Engineer: The target is a HIT family protein from the Terrabacteria group: MSAHDATPECIFCQIVCGALPSAKVAEDEYTLAFIARPSAVEGHTLVIPKRHSRNIFDIAPDDLRHVIITVKAVAERQRARLGCEGVTLYQANEPAGFQTVFHFHVHVLPRRSGDAIRHAWDVRPIDTADLEMIARRLRD
The starting design is a 67-residue minibinder: MNQYDVVIEKFEKLDEKMADYAKRLKADPKGLTWFEHRELMSQVQLLVERSKGEVKKAAMKVLYENI

Folding the sequences together gives this model.
Amino acid sequence: MSAHDATPECIFCQIVCGALPSAKVAEDEYTLAFIARPSAVEGHTLVIPKRHSRNIFDIAPDDLRHVIITVKAVAERQRARLGCEGVTLYQANEPAGFQTVFHFHVHVLPRRSGDAIRHAWDVRPIDTADLEMIARRLRD
Amino acid sequence: MNQYDVVIEKFEKLDEKMADYAKRLKADPKGLTWFEHRELMSQVQLLVERSKGEVKKAAMKVLYENI
Repeated sequence: MSAHDATPECIFCQIVCGALPSAKVAEDEYTLAFIARPSAVEGHTLVIPKRHSRNIFDIAPDDLRHVIITVKAVAERQRARLGCEGVTLYQANEPAGFQTVFHFHVHVLPRRSGDAIRHAWDVRPIDTADLEMIARRLRD
Repeated sequence: MNQYDVVIEKFEKLDEKMADYAKRLKADPKGLTWFEHRELMSQVQLLVERSKGEVKKAAMKVLYENI
């Protein structure tokens, strides 16, 4: 594909159109699922919309609905075929949220008790007054 | 020139921490913690957006190999 064509500068868009290879897990009209590389755990799958969106802030609601349905199907296959004990869904937005590729993608992570994934956060106490104050700031 | 060498050279001018991360990743696929790897890939993605020519192509290849 020549430099004169409007080649997508997104590697996931190139995977969608077939310009870059992928190990596909599932595909329909709106979505593509493929194995992550490198994988965090066996079966680590990415689910993406075929239409480019940077992240949760610009994805169209209909695309988001299609993605979550494919995520559900992938998780069900992982449980049935890999025998995982649980599934973690992980989706990051912007570098501060640890987003890497700027194309909306959901990680579907098959989990087992004692596996190596240590993605967790500390929690801290919060006063009831502070809790309500923050809720009011986020509420319409 | 290897895609990692191109990315390292660019980061040496922009961000010494990212240059170090890229060197460690080139030397050993397990050379970074999960957080370091995610941070590096986010910055490589920004290189893709902000660069042209050889740097853009190298950054895209590094991303593709680490997704």
Where do they meet?

Analyst: The binder's helix 3 runs along a target loop carrying P95 and F98 to F102. Its helix 4 and tail lie against target E9, I11, F12, I15, L20, P21 and R37. All structures and binding effects here are computed, not measured. Each mutant is compared with the baseline, the best design so far.

Engineer: Is the E16P mutant a better binder than the starting design?

Analyst: No, they are predicted to be on par, so the baseline stays. Binder position 16, in helix 2, has no steady target contact either way. Proline often disrupts helices but seems tolerated here, and binder L46 picks up a contact with target P95.

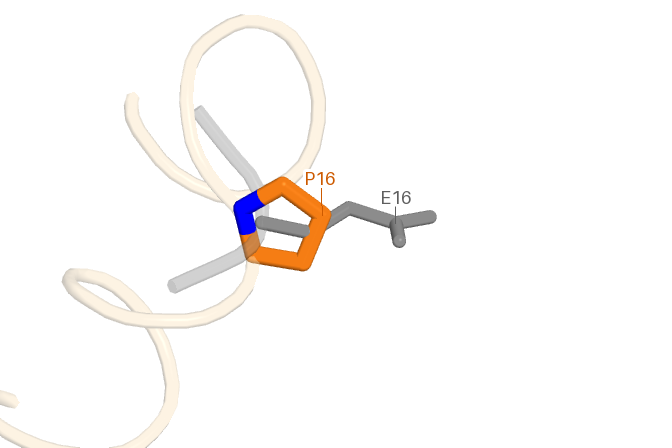
E16P has no target residue near enough to draw; close-ups show old side chains in gray, new ones in orange and target residues in blue. Here and below, any dashes link polar atoms that lie close in one sampled model; some don't hold up in repeat predictions, and the text doesn't count them.

Engineer: Does R38M/Q45A/Y64K impair binding?

Analyst: Yes, severely, in the prediction, and no reliable complex emerges. In the baseline, binder R38, Q45 and Y64 hydrogen-bond to the target backbone at F98, F102 and P21, respectively. Methionine and alanine side chains cannot replace those bonds, and lysine lacks the ring that covers target I15 and L20. Any of these changes could contribute.

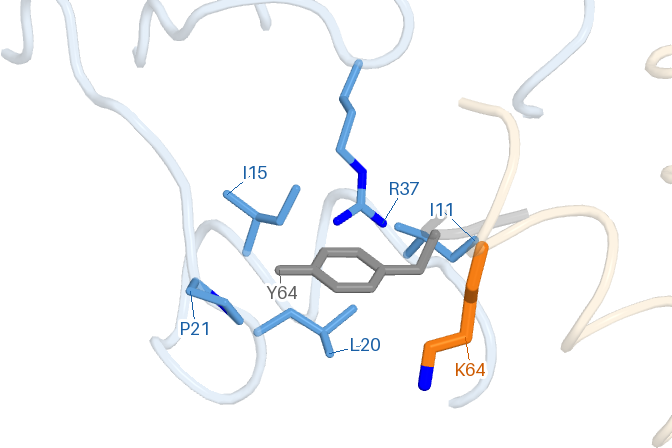
Y64K beside target I11, I15, L20, P21 and R37.

Engineer: What does F35H/M60R/N66I do to complex formation?

Analyst: It is predicted to be strongly disfavored, with no dependable placement of the binder. Binder F35 normally rests on target F98, and M60 on E9 and I11, while N66 only grazes the target. More polar side chains may suit those first two spots poorly, but the effects cannot be separated.

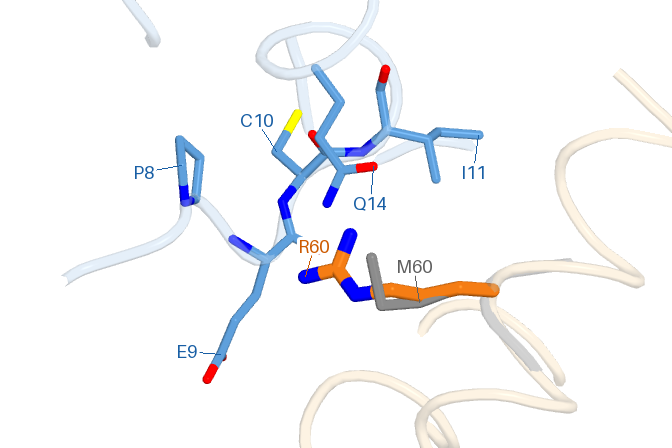
M60R, overlaid on the baseline pose, near target P8, E9, C10, I11 and Q14.

Engineer: Is V48A/E65V/N66D a better binder?

Analyst: No, it is predicted to be far poorer, with no settled binding mode. Binder V48 only brushes target E9, and E65 and N66 skim R37 and P38. Such faint contacts do not explain the loss.

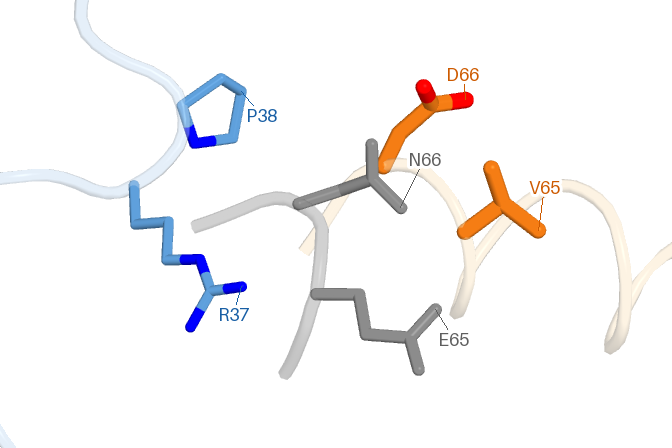
N66D and E65V near target R37 and P38.

Engineer: Does V48A/E49W/E65I weaken binding?

Analyst: Yes, greatly, according to the prediction, which gives no trustworthy complex. Binder E49 forms a salt bridge with target R54 and leans on F102. Tryptophan may be too bulky there, though this mutant also shares V48A and a beta-branched residue at 65 with the previous one.

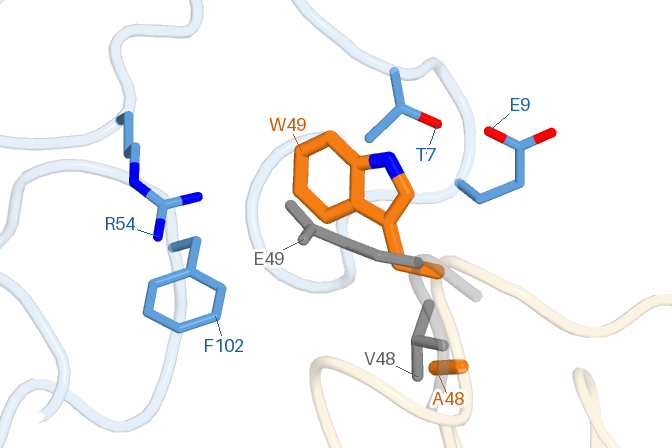
E49W and V48A near target T7, E9, R54 and F102.

Engineer: How does H37F/Q45F/I67V affect complex formation?

Analyst: It is predicted to be heavily disfavored, and the binder's position becomes uncertain. Binder H37 ordinarily touches target P38, Q45 bonds to the F102 backbone, and I67 sits against I11 and F12. Phenylalanine cannot supply glutamine's hydrogen bond and valine offers less surface, so several causes are plausible.

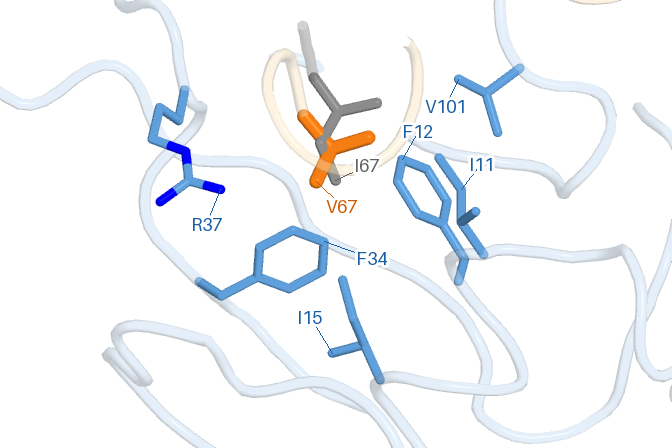
I67V among target I11, F12, I15, F34, R37 and V101.

Engineer: Is I67Y a better binder than the baseline?

Analyst: Yes, it is predicted to be far better, and it becomes the baseline. The binder's terminal residue keeps its contacts with target I11 and F12 and its backbone hydrogen bond with R37. Tyrosine also reaches I15, F34, A36, R37 and L46 of the target. Its ring appears to fill a largely hydrophobic pocket that isoleucine only partly occupies.

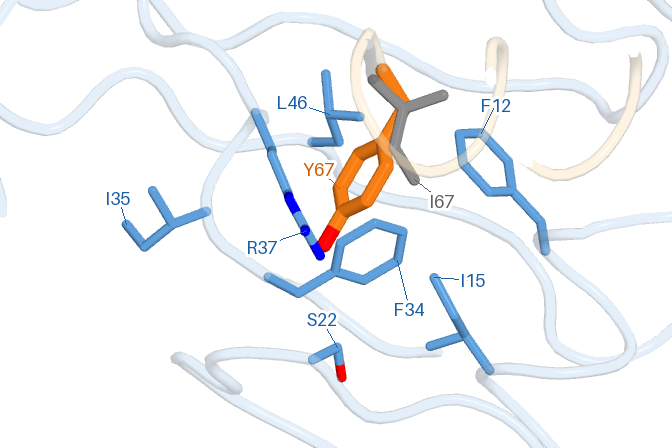
I67Y among target F12, I15, S22, F34, I35, R37 and L46.

Engineer: Does S42Y/Q45H/K56F impair binding?

Analyst: Yes, predicted binding is impaired. Binder positions 42 and 45 lose their hydrogen bonds to the target backbone at Q99 and F102, and 56 loses its salt bridge to E9. The rings add contacts with target F102 and P8, but these apparently do not compensate. Elsewhere, binder R38 gains a bond to target T100, while W34 leaves Y90 and E49 loses its salt bridge.

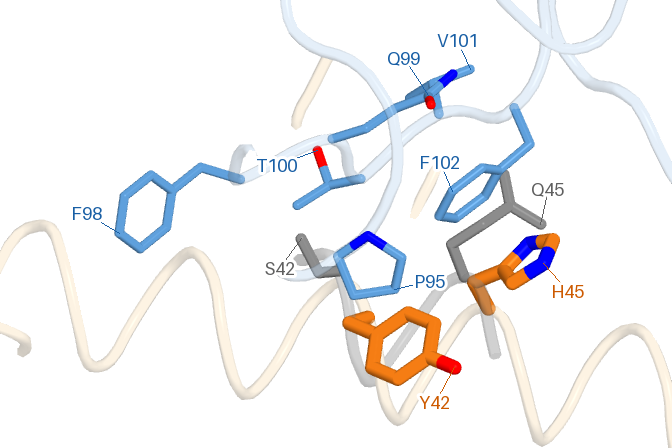
S42Y and Q45H beside target P95 and F98 to F102.

Engineer: What is expected of R38Q for complex formation?

Analyst: It is predicted to leave it about unchanged, so R38 stays. Glutamine gives up the contact with target T100 but still touches F98 and hydrogen-bonds to its backbone. That suggests the bond matters more than the positive charge.

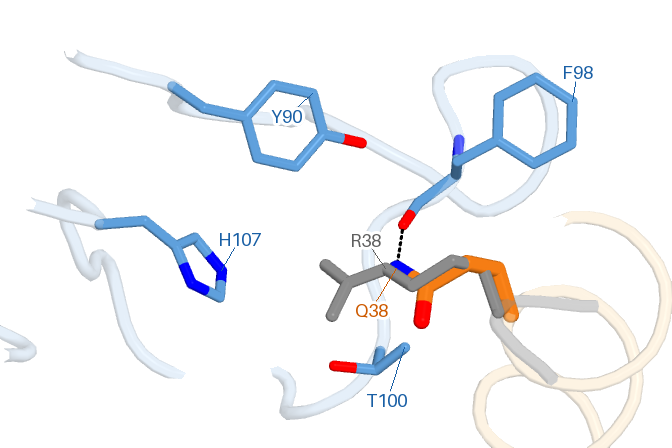
R38Q near target Y90, F98, T100 and H107.

Engineer: Is Y64F/E65D/N66L a better binder?

Analyst: No, it is predicted to be poorer. Phenylalanine preserves the packing at binder position 64, but the hydrogen bonds to target P21 and R37 disappear. D65 gains a salt bridge with R37, while L66 eases away from P38. Binder Y67 also trades target I15, F34 and A36 for contacts around R37 and P38, so both the missing hydroxyl and a shifted tail may matter.

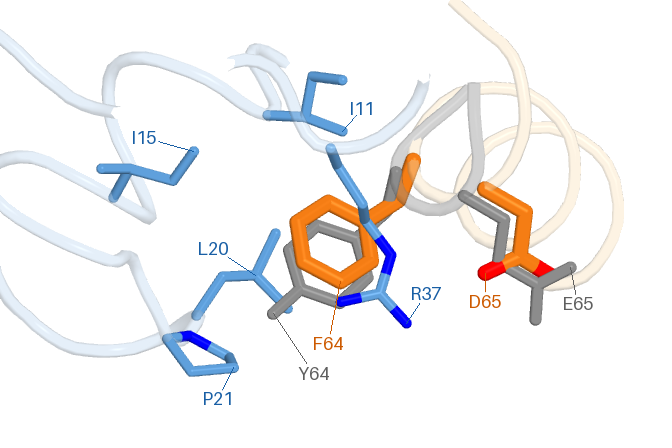
Y64F and E65D beside target I11, I15, L20, P21 and R37.

Engineer: Does Y64V compromise binding?

Analyst: Yes, the predicted loss is large. Binder Y64 spans target I11, I15, L20, P21 and R37 and hydrogen-bonds to the last two. Valine reaches only I11, and binder M60 loses its own contact with I11. This broad patch seems to need a large ring.

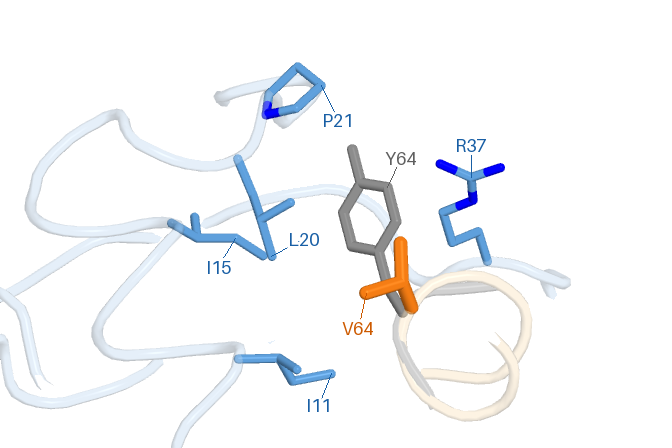
Y64V beside target I11, I15, L20, P21 and R37.

Engineer: How does complex formation respond to E65P?

Analyst: It is predicted to be strongly disfavored, with no convincing bound arrangement. Binder E65 hardly meets the target, but it lies in helix 4 between Y64 and Y67. Proline restricts the backbone and lacks an amide hydrogen, so it may distort the stretch that positions both tyrosines.

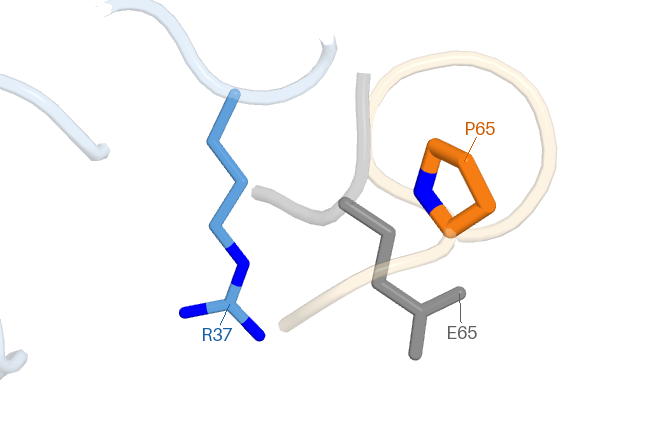
E65P near target R37.

Engineer: Is R38I/M41Q/E65Q a better binder?

Analyst: No, it is predicted to be poorer. Binder I38 still touches target F98 but loses the backbone hydrogen bond and the T100 contact, and W34 leaves target Y90. Q41 stays on T100 and Q65 remains peripheral. Since R38Q keeps that bond and is tolerated, its loss is a reasonable suspect, though not an isolated one.

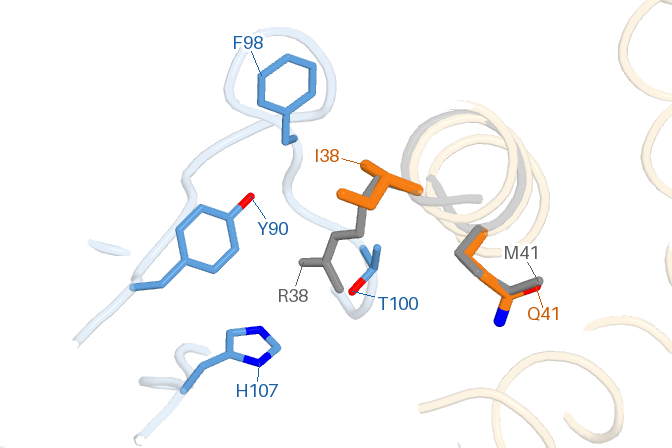
R38I and M41Q near target Y90, F98, T100 and H107.

Engineer: Does M41Y impair binding?

Analyst: Yes, binding is predicted to weaken. Both side chains rest on target T100, so the contacts do not show why. Flexible methionine may simply fit better than a rigid ring.

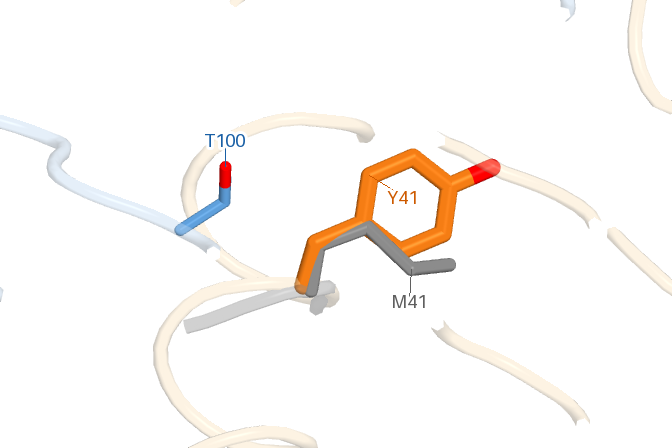
M41Y beside target T100.

Engineer: What effect does S42N have on complex formation?

Analyst: It is predicted to be disfavored. Asparagine keeps serine's contact with target P95 and its bond to the Q99 backbone. However, binder R38 stops packing against target F98, and Q45 against V101. The larger side chain may nudge helix 3 off the loop.

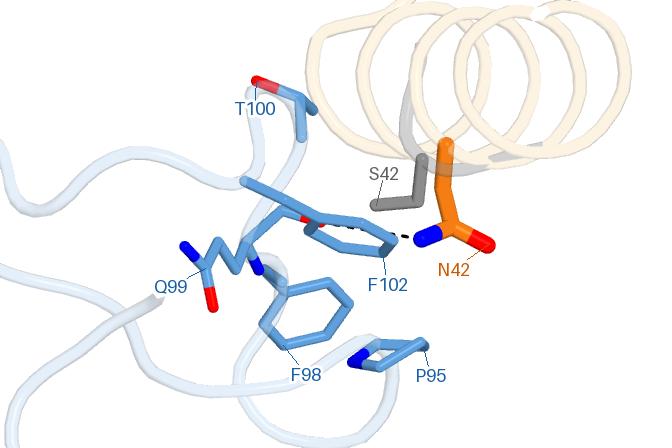
S42N beside target P95, F98, Q99, T100 and F102.

Engineer: Is E65S a better binder?

Analyst: No, the prediction puts it on par, and the baseline is unchanged. Like glutamate, serine only skims target R37 and P38. The charge seems dispensable, which fits a backbone explanation for E65P.

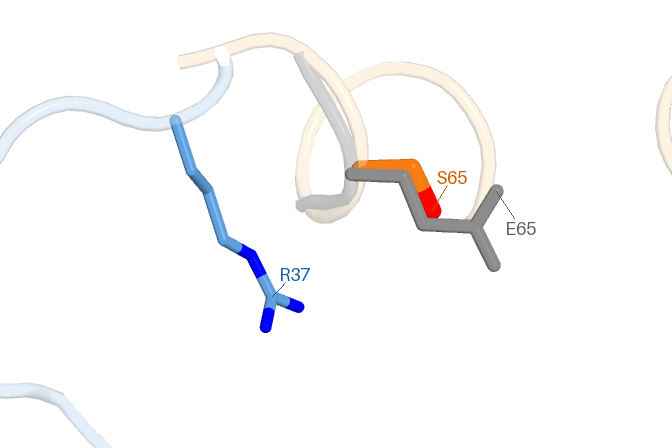
E65S near target R37.

Engineer: Does F35L/E49V/E65Q impair binding?

Analyst: No, it improves predicted binding, and all three mutations enter the baseline. Binder L35 still meets target F98, V49 stays on F102 without the salt bridge to R54, and Q65 remains at the edge. Compact hydrophobic side chains may suit those two target rings, but no new contact explains the gain and no single mutation can take the credit.

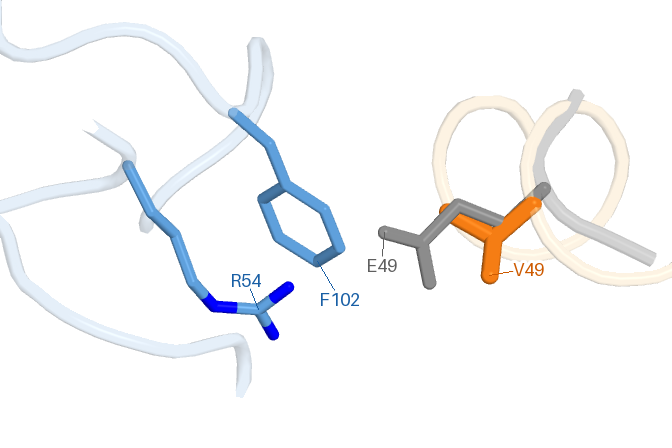
E49V near target R54 and F102.

Engineer: What does W34F/R38Q/Y67I mean for complex formation?

Analyst: It is predicted to be strongly disfavored, with no reliable docking position. Y67I reverses the pocket-filling mutation, which probably accounts for much of the drop. R38Q is tolerated alone in an earlier baseline, while shrinking binder W34, which rests on target Y90, may add to the loss.

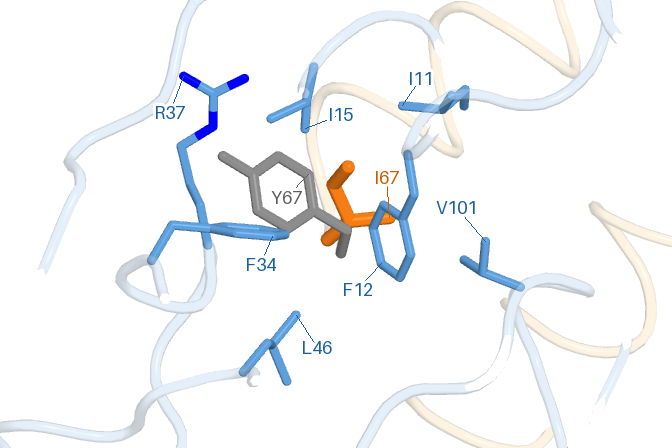
Y67I among target I11, F12, I15, F34, R37, L46 and V101.

Engineer: Is S42H/L46I/L63A a better binder?

Analyst: No, it is predicted to be far poorer. Binder H42 reaches target F102 but loses the bond to Q99, I46 no longer holds F102, and A63 still touches I11. The unmutated binder Q45 loses T100, V101 and its bond to F102. Bulk at 42 may again displace helix 3, though the other mutations could contribute.

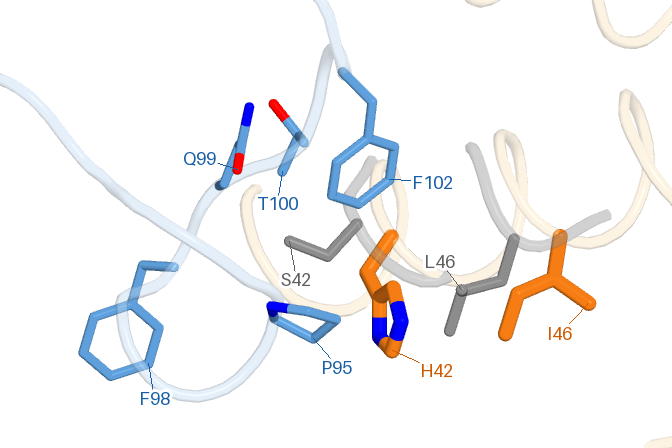
S42H and L46I beside target P95, F98, Q99, T100 and F102.

Engineer: Which design comes out best overall?

Analyst: F35L/E49V/E65Q/I67Y, which has a confidently modelled interface and is predicted to bind far better than the start: MNQYDVVIEKFEKLDEKMADYAKRLKADPKGLTWLEHRELMSQVQLLVVRSKGEVKKAAMKVLYQNY

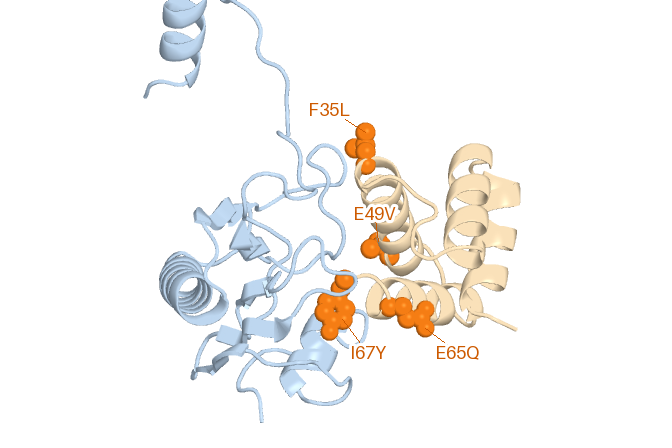
The final complex, with the target in pale blue, the binder in pale orange and side chains that differ from the start as orange spheres.

Engineer: So what does this target want from a binder?

Analyst: The predictions most clearly favor two binder tyrosines. Y67 fills the pocket around target F12, I15 and F34, while Y64 covers I15 and L20 and hydrogen-bonds to the P21 backbone. Binder M60 and L63 add hydrophobic contact with target I11, and K56 pairs with E9, although none of these is tested alone.

Along helix 3, they favor polar side chains that bond to the target loop's backbone: arginine or glutamine at 38, a small serine at 42 and, on evidence from combined mutations, glutamine at 45. Around them, binder W34 meets target Y90, M41 meets T100, L35 meets F98, and L46 and V49 meet F102. The salt bridge to target R54 appears dispensable.

They argue against shrinking either tyrosine, enlarging position 42, placing tyrosine at 41, or putting proline at 65, where glutamate, serine and glutamine all seem acceptable.